The target is a CRM domain-containing protein from an Oscillospiraceae bacterium.

Target sequence: MTSKERAALRGQANTIEPLFQVGKGGLSDTLISQVVDALNKRELIKLKVLLESSPITPREAADEIAKQTDSEVIQVVGGSMIFYKYNPELHQAEKTKSKKNSTKTKGKPKKK

Starting nanobody, numbered sequentially along its chain: EVQLVESGGGLVQAGGSLRLSCVASGIIDNLDYMAWYRQPPGNERDWVATIIRDSITYADSVKGRFTVSRDNAKNTLYLQMNSLEPEDTATYYCWDYLRNIWGQGTLVTVSS

Backbone model:
């Protein structure tokens, strides 16, 4: 991932709220399954670590979550953690639309 | 396109109950990836609950008092709020996190 792409993802993440919080229970298998499920449906998500109750730092939590979910940490600021995972299945519908010429004139902003 | 409209807010005495509704309209598959947030007057948004398929998680401040349910046939998400306290006073929002779409909010005022 390029620095430009990473910066764009950070900008997009500023518009979303944390999906849920990591607290006293830390990183459970249930939490990881929920994150995997969320990432399969949305490629960019935000989580929050409750700093006063979490047994691990936000950076440690982010690295471990990314490892177990096979995702990329885009940013860790304070207690907020941003994750990205490309899902090619979310982009397959766009591939059925040929975008090469003017014969596809319906103003479709999609790149693929 | 999808729109979310919350309703059911109002003035209620401490110890009372309210049931909020969030009606989704437009093209929507299921209410499997939703959240409730609230914003107390003059404060930041406060996470309330998150729904991921069959898994529902609650903020500690509302556990045991608030219950999320849904009726997919009616495209409606519910928040049952029991044992209300003045600190529950807020504008309540539903959030479709897949589409990053928020409702306009419904005001709940809890008087002592």
């Amino acid at each position: 991932m390029t620095s430009k792409e990473r910066a764009a993802l950070r900008g997009q993440a500023n518009t979303i709220e944390p999906l849920f919080q990591v607290g006293k229970g830390g990183l459970s298998d249930t939490l990881i399954s929920q994150v995997v499920d969320a990432l399969n449906k949305r490629e960019l998500i935000k989580l929050k670590v409750l700093l006063e109750s979490s047994p691990i730092t936000p950076r440690e939590a982010a690295d471990e979550i990314a490892k177990q979910t096979d995702s990329e940490v885009i940013q860790v600021v304070g207690g907020s953690m941003i994750f990205y995972k490309y899902n090619p299945e979310l982009h397959q519908a766009e591939k059925t639309k040929s975008k090469k010429n003017s014969t596809k004139t319906k103003g479709k902003p999609k790149k693929k | 396109e999808v729109q979310l409209v919350e309703s059911g807010g109002g003035l209620v005495q401490a110890g009372g109950s309210l049931r909020l509704s969030c009606v989704a309209s437009g093209i929507i598959d299921n209410l499997d990836y939703m959240a409730w947030y609230r914003q107390p007057p003059g404060n930041e948004r406060d996470w309330v609950a998150t729904i991921i398929r069959d898994s529902i998680t609650y903020a500690d401040s509302v556990k045991g008092r608030f219950t999320v349910s849904r009726d997919n046939a009616k495209n409606t998400l519910y928040l049952q709020m029991n044992s209300l306290e003045p600190e529950d006073t807020a504008t309540y929002y539903c959030w479709d996190y897949l589409r990053n779409i928020w409702g306009q909010g419904t005001l709940v005022t809890v008087s002592s």

All structures and binding outcomes here are computed predictions, untested by experiment.

If the I52F variant were made, would it lose grip on the target?

Result: Yes, its predicted grip loosens greatly. I52, in the binder's CDR2, rests against target F20, Q34 and D37. With phenylalanine there, the binder cannot be placed reliably, perhaps because the ring is too bulky. The starting design remains the incumbent, the best so far.

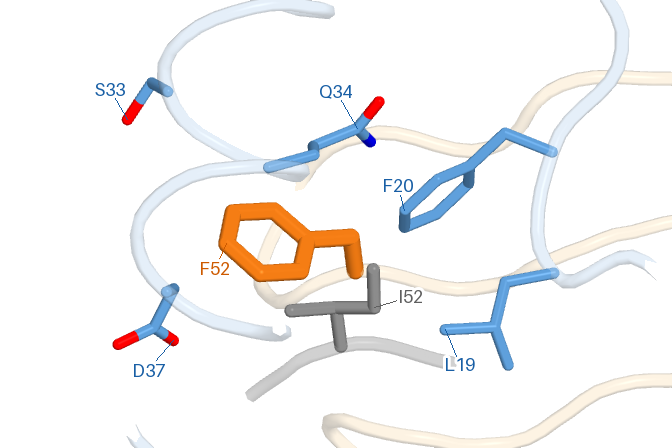
I52F near target L19, F20, S33, Q34 and D37, with the old side chain gray, the new one orange and target residues blue. These views use one predicted model apiece and draw its polar contacts as dashes; a bond that most other predictions lack is treated as absent in the text.

What does N100S do to complex formation?

Result: Complex formation is predicted to be strongly disfavoured. N100, in CDR3, hydrogen-bonds to the backbone of target T15. Serine may be too short to reach it, though the candidate's binding mode is too uncertain to tell.

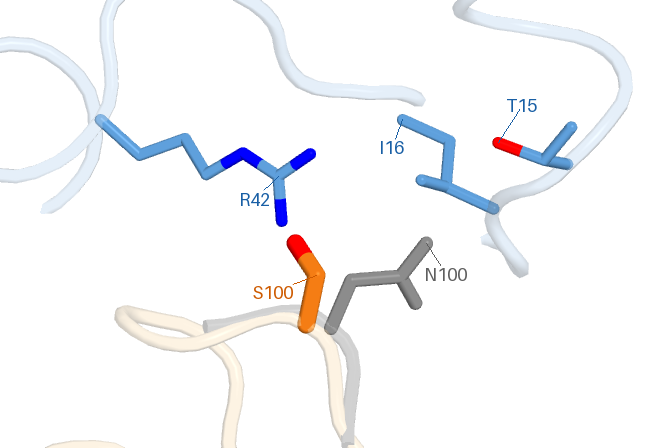
N100S laid onto the incumbent's pose, near target T15, I16 and R42.

Suppose you could order L98I. Would it bind better or worse than the incumbent?

Result: Better; predicted binding improves. In CDR3, L98 lies against target K41 and R42, whereas isoleucine keeps only K41. Binder W95 also loses target L19, and binder Y97 loses target A38. These losses do not explain the gain. The L98I candidate becomes the incumbent.

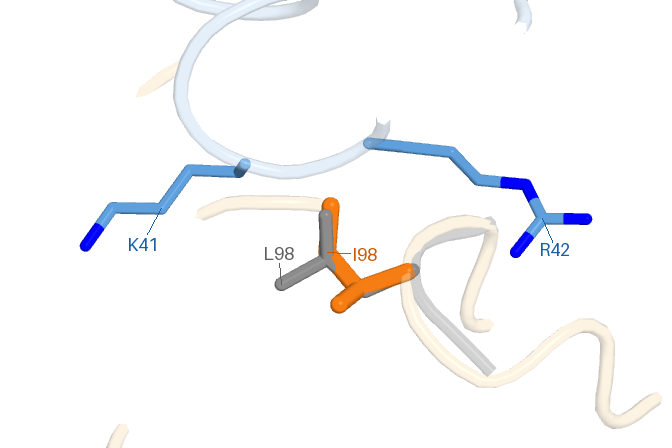
L98I beside target K41 and R42.

Would T57R loosen the binder's hold?

Result: Yes, the modelled hold is far weaker. The binder's T57, in CDR2, hydrogen-bonds to target Q34. With arginine the binder docks differently, and R57 forms a salt bridge with target E60 and a hydrogen bond to the backbone of target P55. Attractive new contacts need not make up for abandoning the original arrangement.

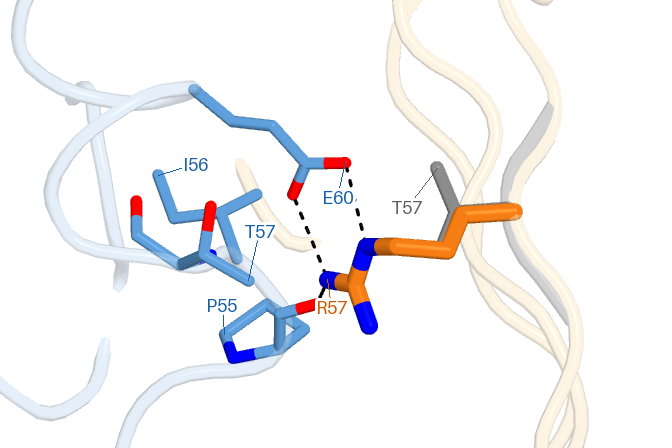
Binder T57R near target P55, I56, T57 and E60, with the old binder laid onto the new pose.

Can you predict the effect of Y33T on complex formation?

Result: The complex is predicted to be much less favoured. In CDR1, Y33 leans on target K41, while threonine only grazes K41 and L19. Binder D32 gains a salt bridge to K41, and binder Y97 and I98 gain contact with target R42. However, binder R45 loses its salt bridge to target E17, and N100 its bond to target T15. The losses may outweigh the gains.

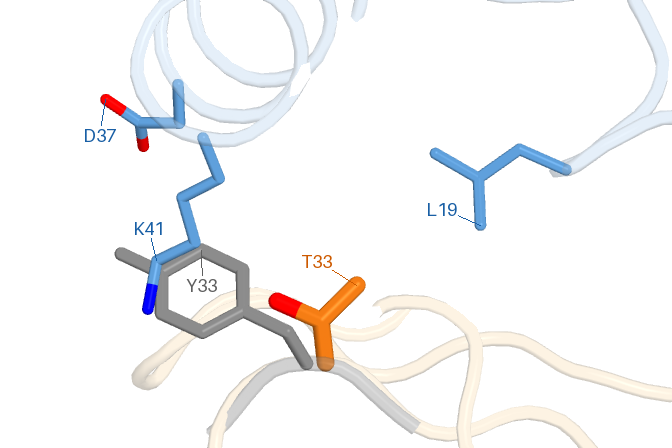
Y33T among target L19, D37 and K41.

Would ordering T50V get you a better or a worse binder?

Result: Far worse; computed binding drops. T50, in CDR2, touches target L19 and F20 and hydrogen-bonds to the L19 backbone. Valine yields no dependable complex. It has nearly threonine's shape but no hydroxyl, which suggests that the hydrogen bond matters.

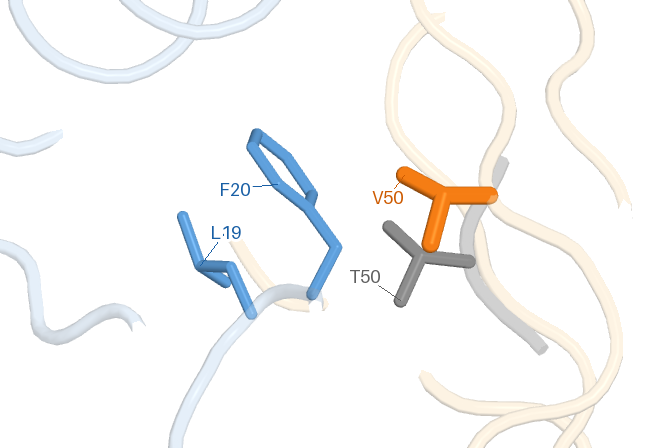
T50V beside target L19 and F20.

If W95K were made, would the binder lose grip?

Result: Yes, it is expected to lose a great deal. W95, in CDR3, lies against target I16 and E17. Lysine might seem a natural partner for that glutamate, yet no convincing docking emerges. The broad tryptophan ring probably supplies packing that a flexible, charged chain cannot.

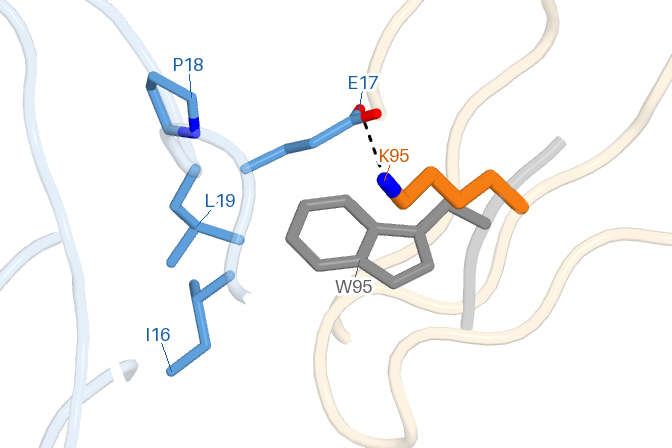
W95K near target I16, E17, P18 and L19.

How does complex formation respond to S55H?

Result: It is predicted to be disfavoured. S55, in CDR2, sits against target Q34 and hydrogen-bonds to it, whereas histidine merely brushes that residue. A small hydroxyl seems to fit this spot better than an imidazole ring.

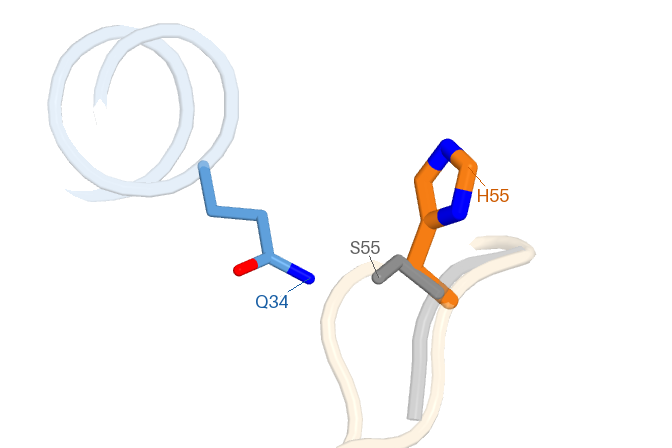
S55H beside target Q34.

Imagine ordering N100T. Does it bind better or worse than the incumbent?

Result: Much worse, by prediction, and with no trustworthy bound structure. Threonine, like serine, offers a hydroxyl close to the main chain, which may fall short of the target T15 backbone that asparagine reaches.

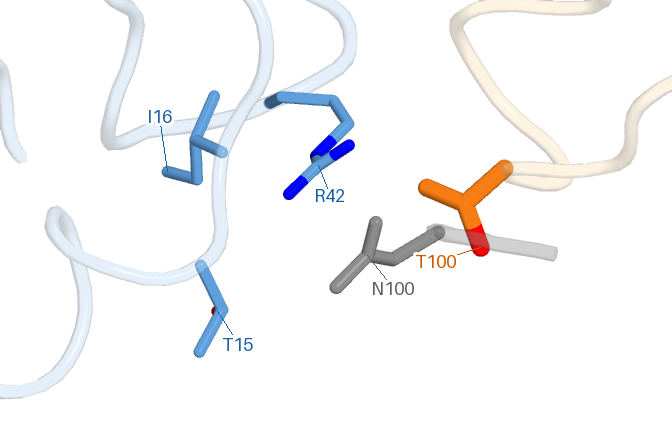
N100T near target T15, I16 and R42.

Would N100Y weaken the grip on the target?

Result: Yes, the predicted grip weakens sharply, and the binder's placement is unresolved. Tyrosine has ample length, so reach alone cannot be the requirement. Its large ring probably cannot reproduce the geometry of asparagine's bond to target T15.

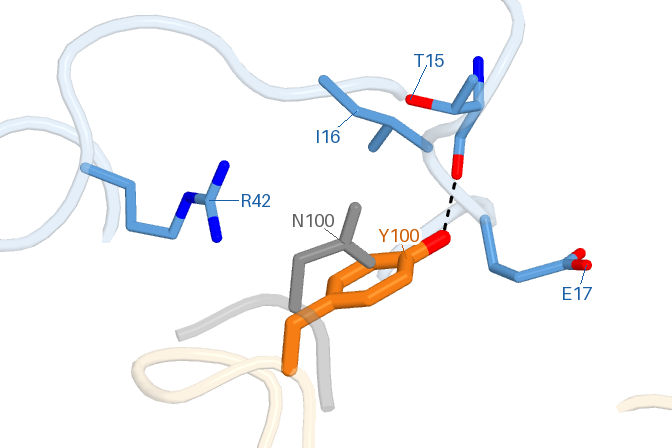
N100Y near target T15, I16, E17 and R42.

What would you expect Y33R to do to complex formation?

Result: Formation is computed to be heavily disfavoured. Tyrosine rests on target K41, while the arginine candidate settles into no clear binding mode. Repulsion between two positive side chains is a plausible cause.

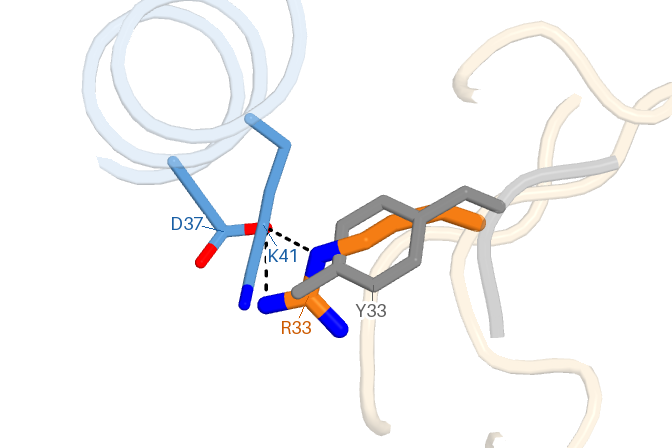
Y33R beside target D37 and K41.

You are weighing an order for N100D. Is its binding better or worse?

Result: Far worse; predicted binding falls. Aspartate loses the bond to target T15 and only skims target R42. Binder S55 gains a backbone hydrogen bond to target Q34 and Y97 gains contact with R42, while binder R53 stops packing against target D37. Aspartate resembles asparagine in shape but lacks its amide NH2, so this position probably needs a precisely placed hydrogen-bond donor.

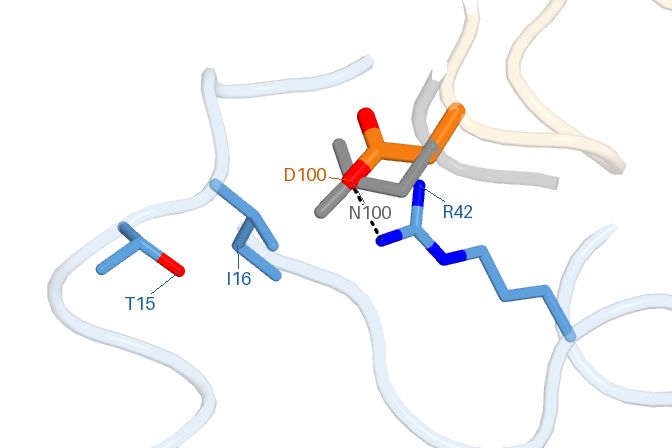
N100D near target T15, I16 and R42.

If the Y33L variant were made, would it lose grip?

Result: No, its predicted grip tightens. Leucine trades tyrosine's contact with target K41 for target L19 and A38, both nonpolar. Binder D32 gains a salt bridge to K41, binder T57 meets target F20, and Y97 meets target I16, although R53 loses its packing against target D37.

Y33T also gained the D32 salt bridge, so that alone is not enough. Leucine plausibly fills a hydrophobic patch for which threonine is too small and arginine too polar. The incumbent now carries Y33L/L98I.

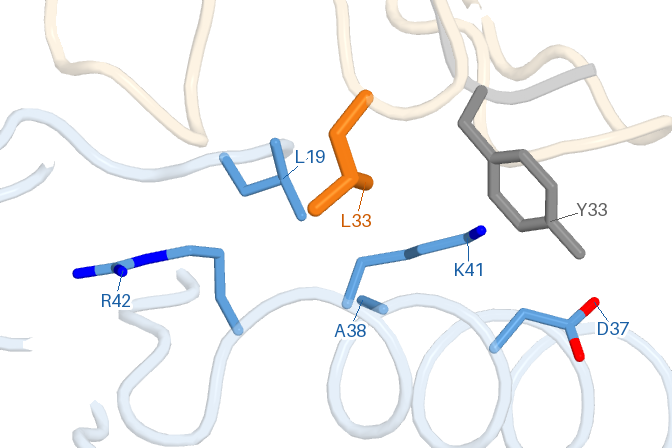
Y33L among target L19, D37, A38, K41 and R42.

On this incumbent, how does I52F affect complex formation?

Result: The complex is predicted to be strongly disfavoured. I52 now nestles among target F20, Q34, D37 and A38, and phenylalanine again leaves the docking uncertain. A smaller residue at binder position 33 apparently makes no room for the ring.

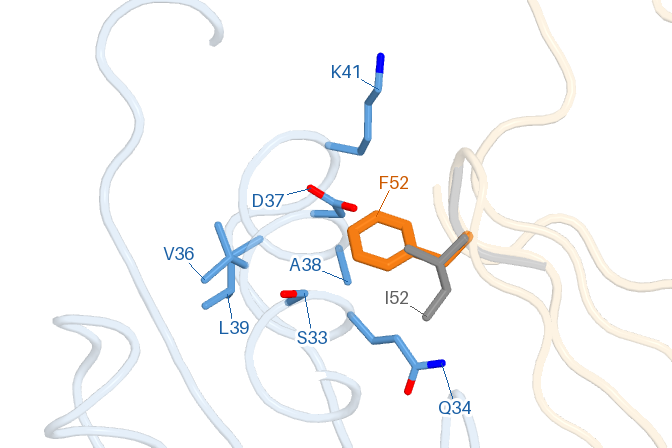
I52F laid onto the incumbent's pose, near target S33, Q34, V36, D37, A38, L39 and K41.

If you ordered T57R on this background, would it bind better or worse?

Result: Much worse, as modelled. Binder T57 now lies against target F20, and with arginine no reliable arrangement is found. A long, charged chain may be a poor replacement for a compact one beside that aromatic ring.

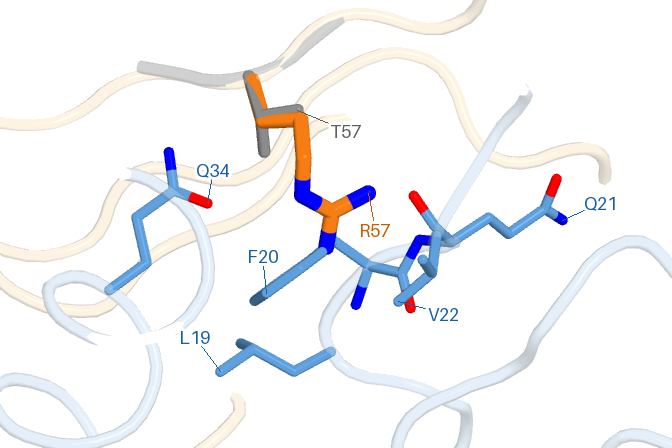
T57R laid onto the incumbent's pose, near target L19, F20, Q21, V22 and Q34.

Would Y97F cost the binder some of its hold?

Result: Yes, the predicted loss is large. Y97, in CDR3, contacts target I16, L19, R42 and I45 and hydrogen-bonds to the backbone of target L44 and K46. Phenylalanine lacks only the hydroxyl, yet gives no credible complex. The ring may need those bonds to sit well here.

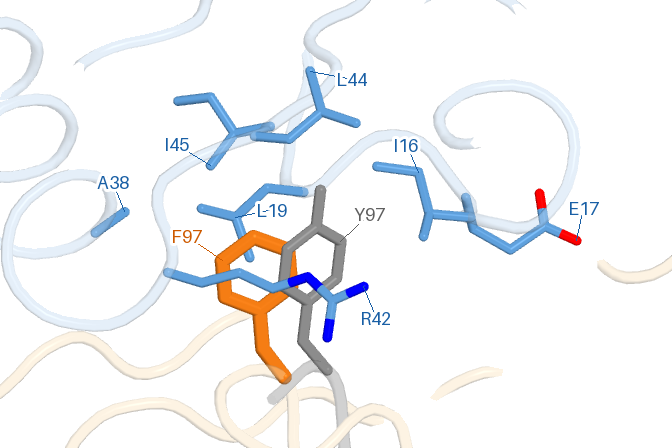
Y97F among target I16, E17, L19, A38, R42, L44 and I45.

What is your prediction for complex formation with Y97T?

Result: Complex formation is predicted to be favoured. Threonine keeps the contact with target L19, and its own backbone hydrogen-bonds to target R42. Tyrosine's other contacts disappear, so the bonds to L44 and K46 are dispensable once the ring is gone. Perhaps a compact residue seats the loop more easily, though the contacts alone do not explain the gain. The incumbent becomes Y33L/Y97T/L98I.

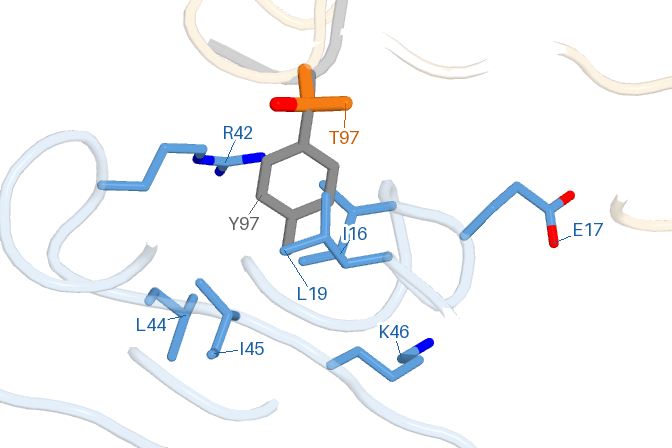
Y97T among target I16, E17, L19, R42, L44, I45 and K46.

Suppose you order I52F with these substitutions in place. Does binding get better or worse?

Result: Far worse; expected binding drops. I52 still touches target F20, Q34, D37 and A38, and the candidate again has no well-defined placement. The same outcome on different backgrounds points to a local limit on size or shape.

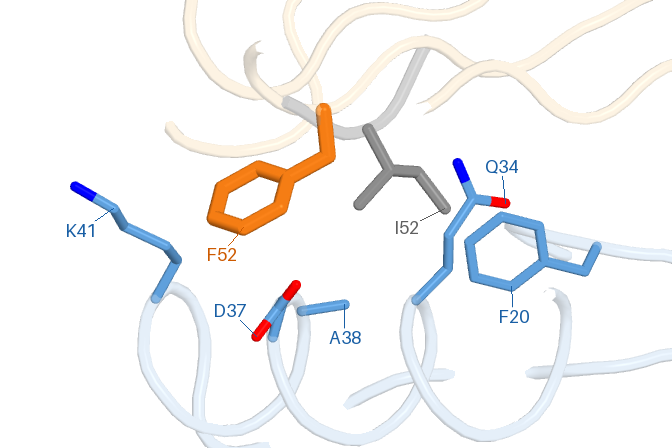
I52F among target F20, Q34, D37, A38 and K41.

Would adding T57R to this incumbent loosen its grip?

Result: Yes, the computed grip is far looser. Threonine still rests on target F20, while the arginine candidate cannot be positioned with confidence. The change in CDR3 seems to do nothing to accommodate arginine in CDR2, and the incumbent stands.

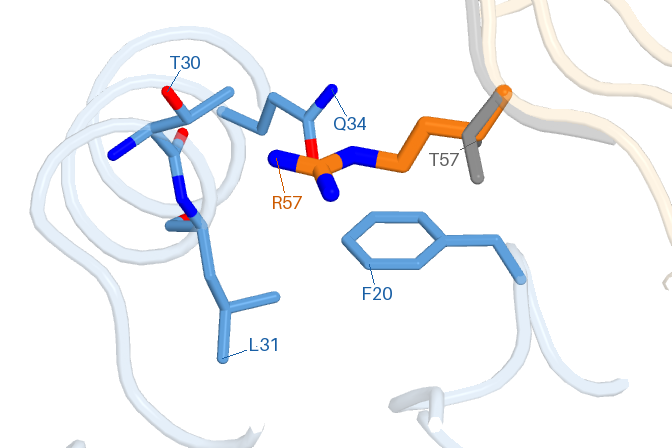
T57R laid onto the incumbent's pose, near target F20, T30, L31 and Q34.

The best design overall is Y33L/Y97T/L98I. It is predicted to bind far better than the starting nanobody, and its interface is modelled with confidence.

Final sequence: EVQLVESGGGLVQAGGSLRLSCVASGIIDNLDLMAWYRQPPGNERDWVATIIRDSITYADSVKGRFTVSRDNAKNTLYLQMNSLEPEDTATYYCWDTIRNIWGQGTLVTVSS

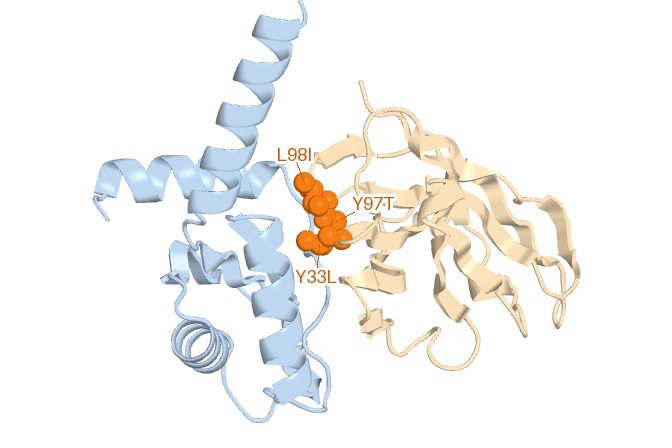
The final complex, with the target pale blue, the binder pale orange and the substituted side chains L33, T97 and I98 as orange spheres.

So what does this target want from a binder? The predictions favour modestly sized side chains over its nonpolar L19, F20 and A38: leucine at binder position 33, isoleucine at 52, and threonine at 50, 57 and 97. They also favour well-placed hydrogen bonds to the target's backbone, from the T50 hydroxyl to L19 and from the N100 amide to T15, along with a small serine at 55 to bond with target Q34.

Aromatic binder residues cover the neighbouring stretch, with W95 on target I16 and E17, Y37 and W102 on E17, and W47 on F20 and Q21. Of these, only W95 was tested by substitution. Binder I98 lies against target K41 and R42, while binder D32 and R53, neither of them varied, form salt bridges with target K41 and D37 respectively.

The predictions argue against phenylalanine at binder position 52 or 97, histidine at 55, threonine at 33, and positive charge at 33, 57 or 95. They also warn against assuming that similar shapes are interchangeable: T50V and N100D look conservative, yet each removes a hydrogen-bond donor and sharply lowers predicted binding.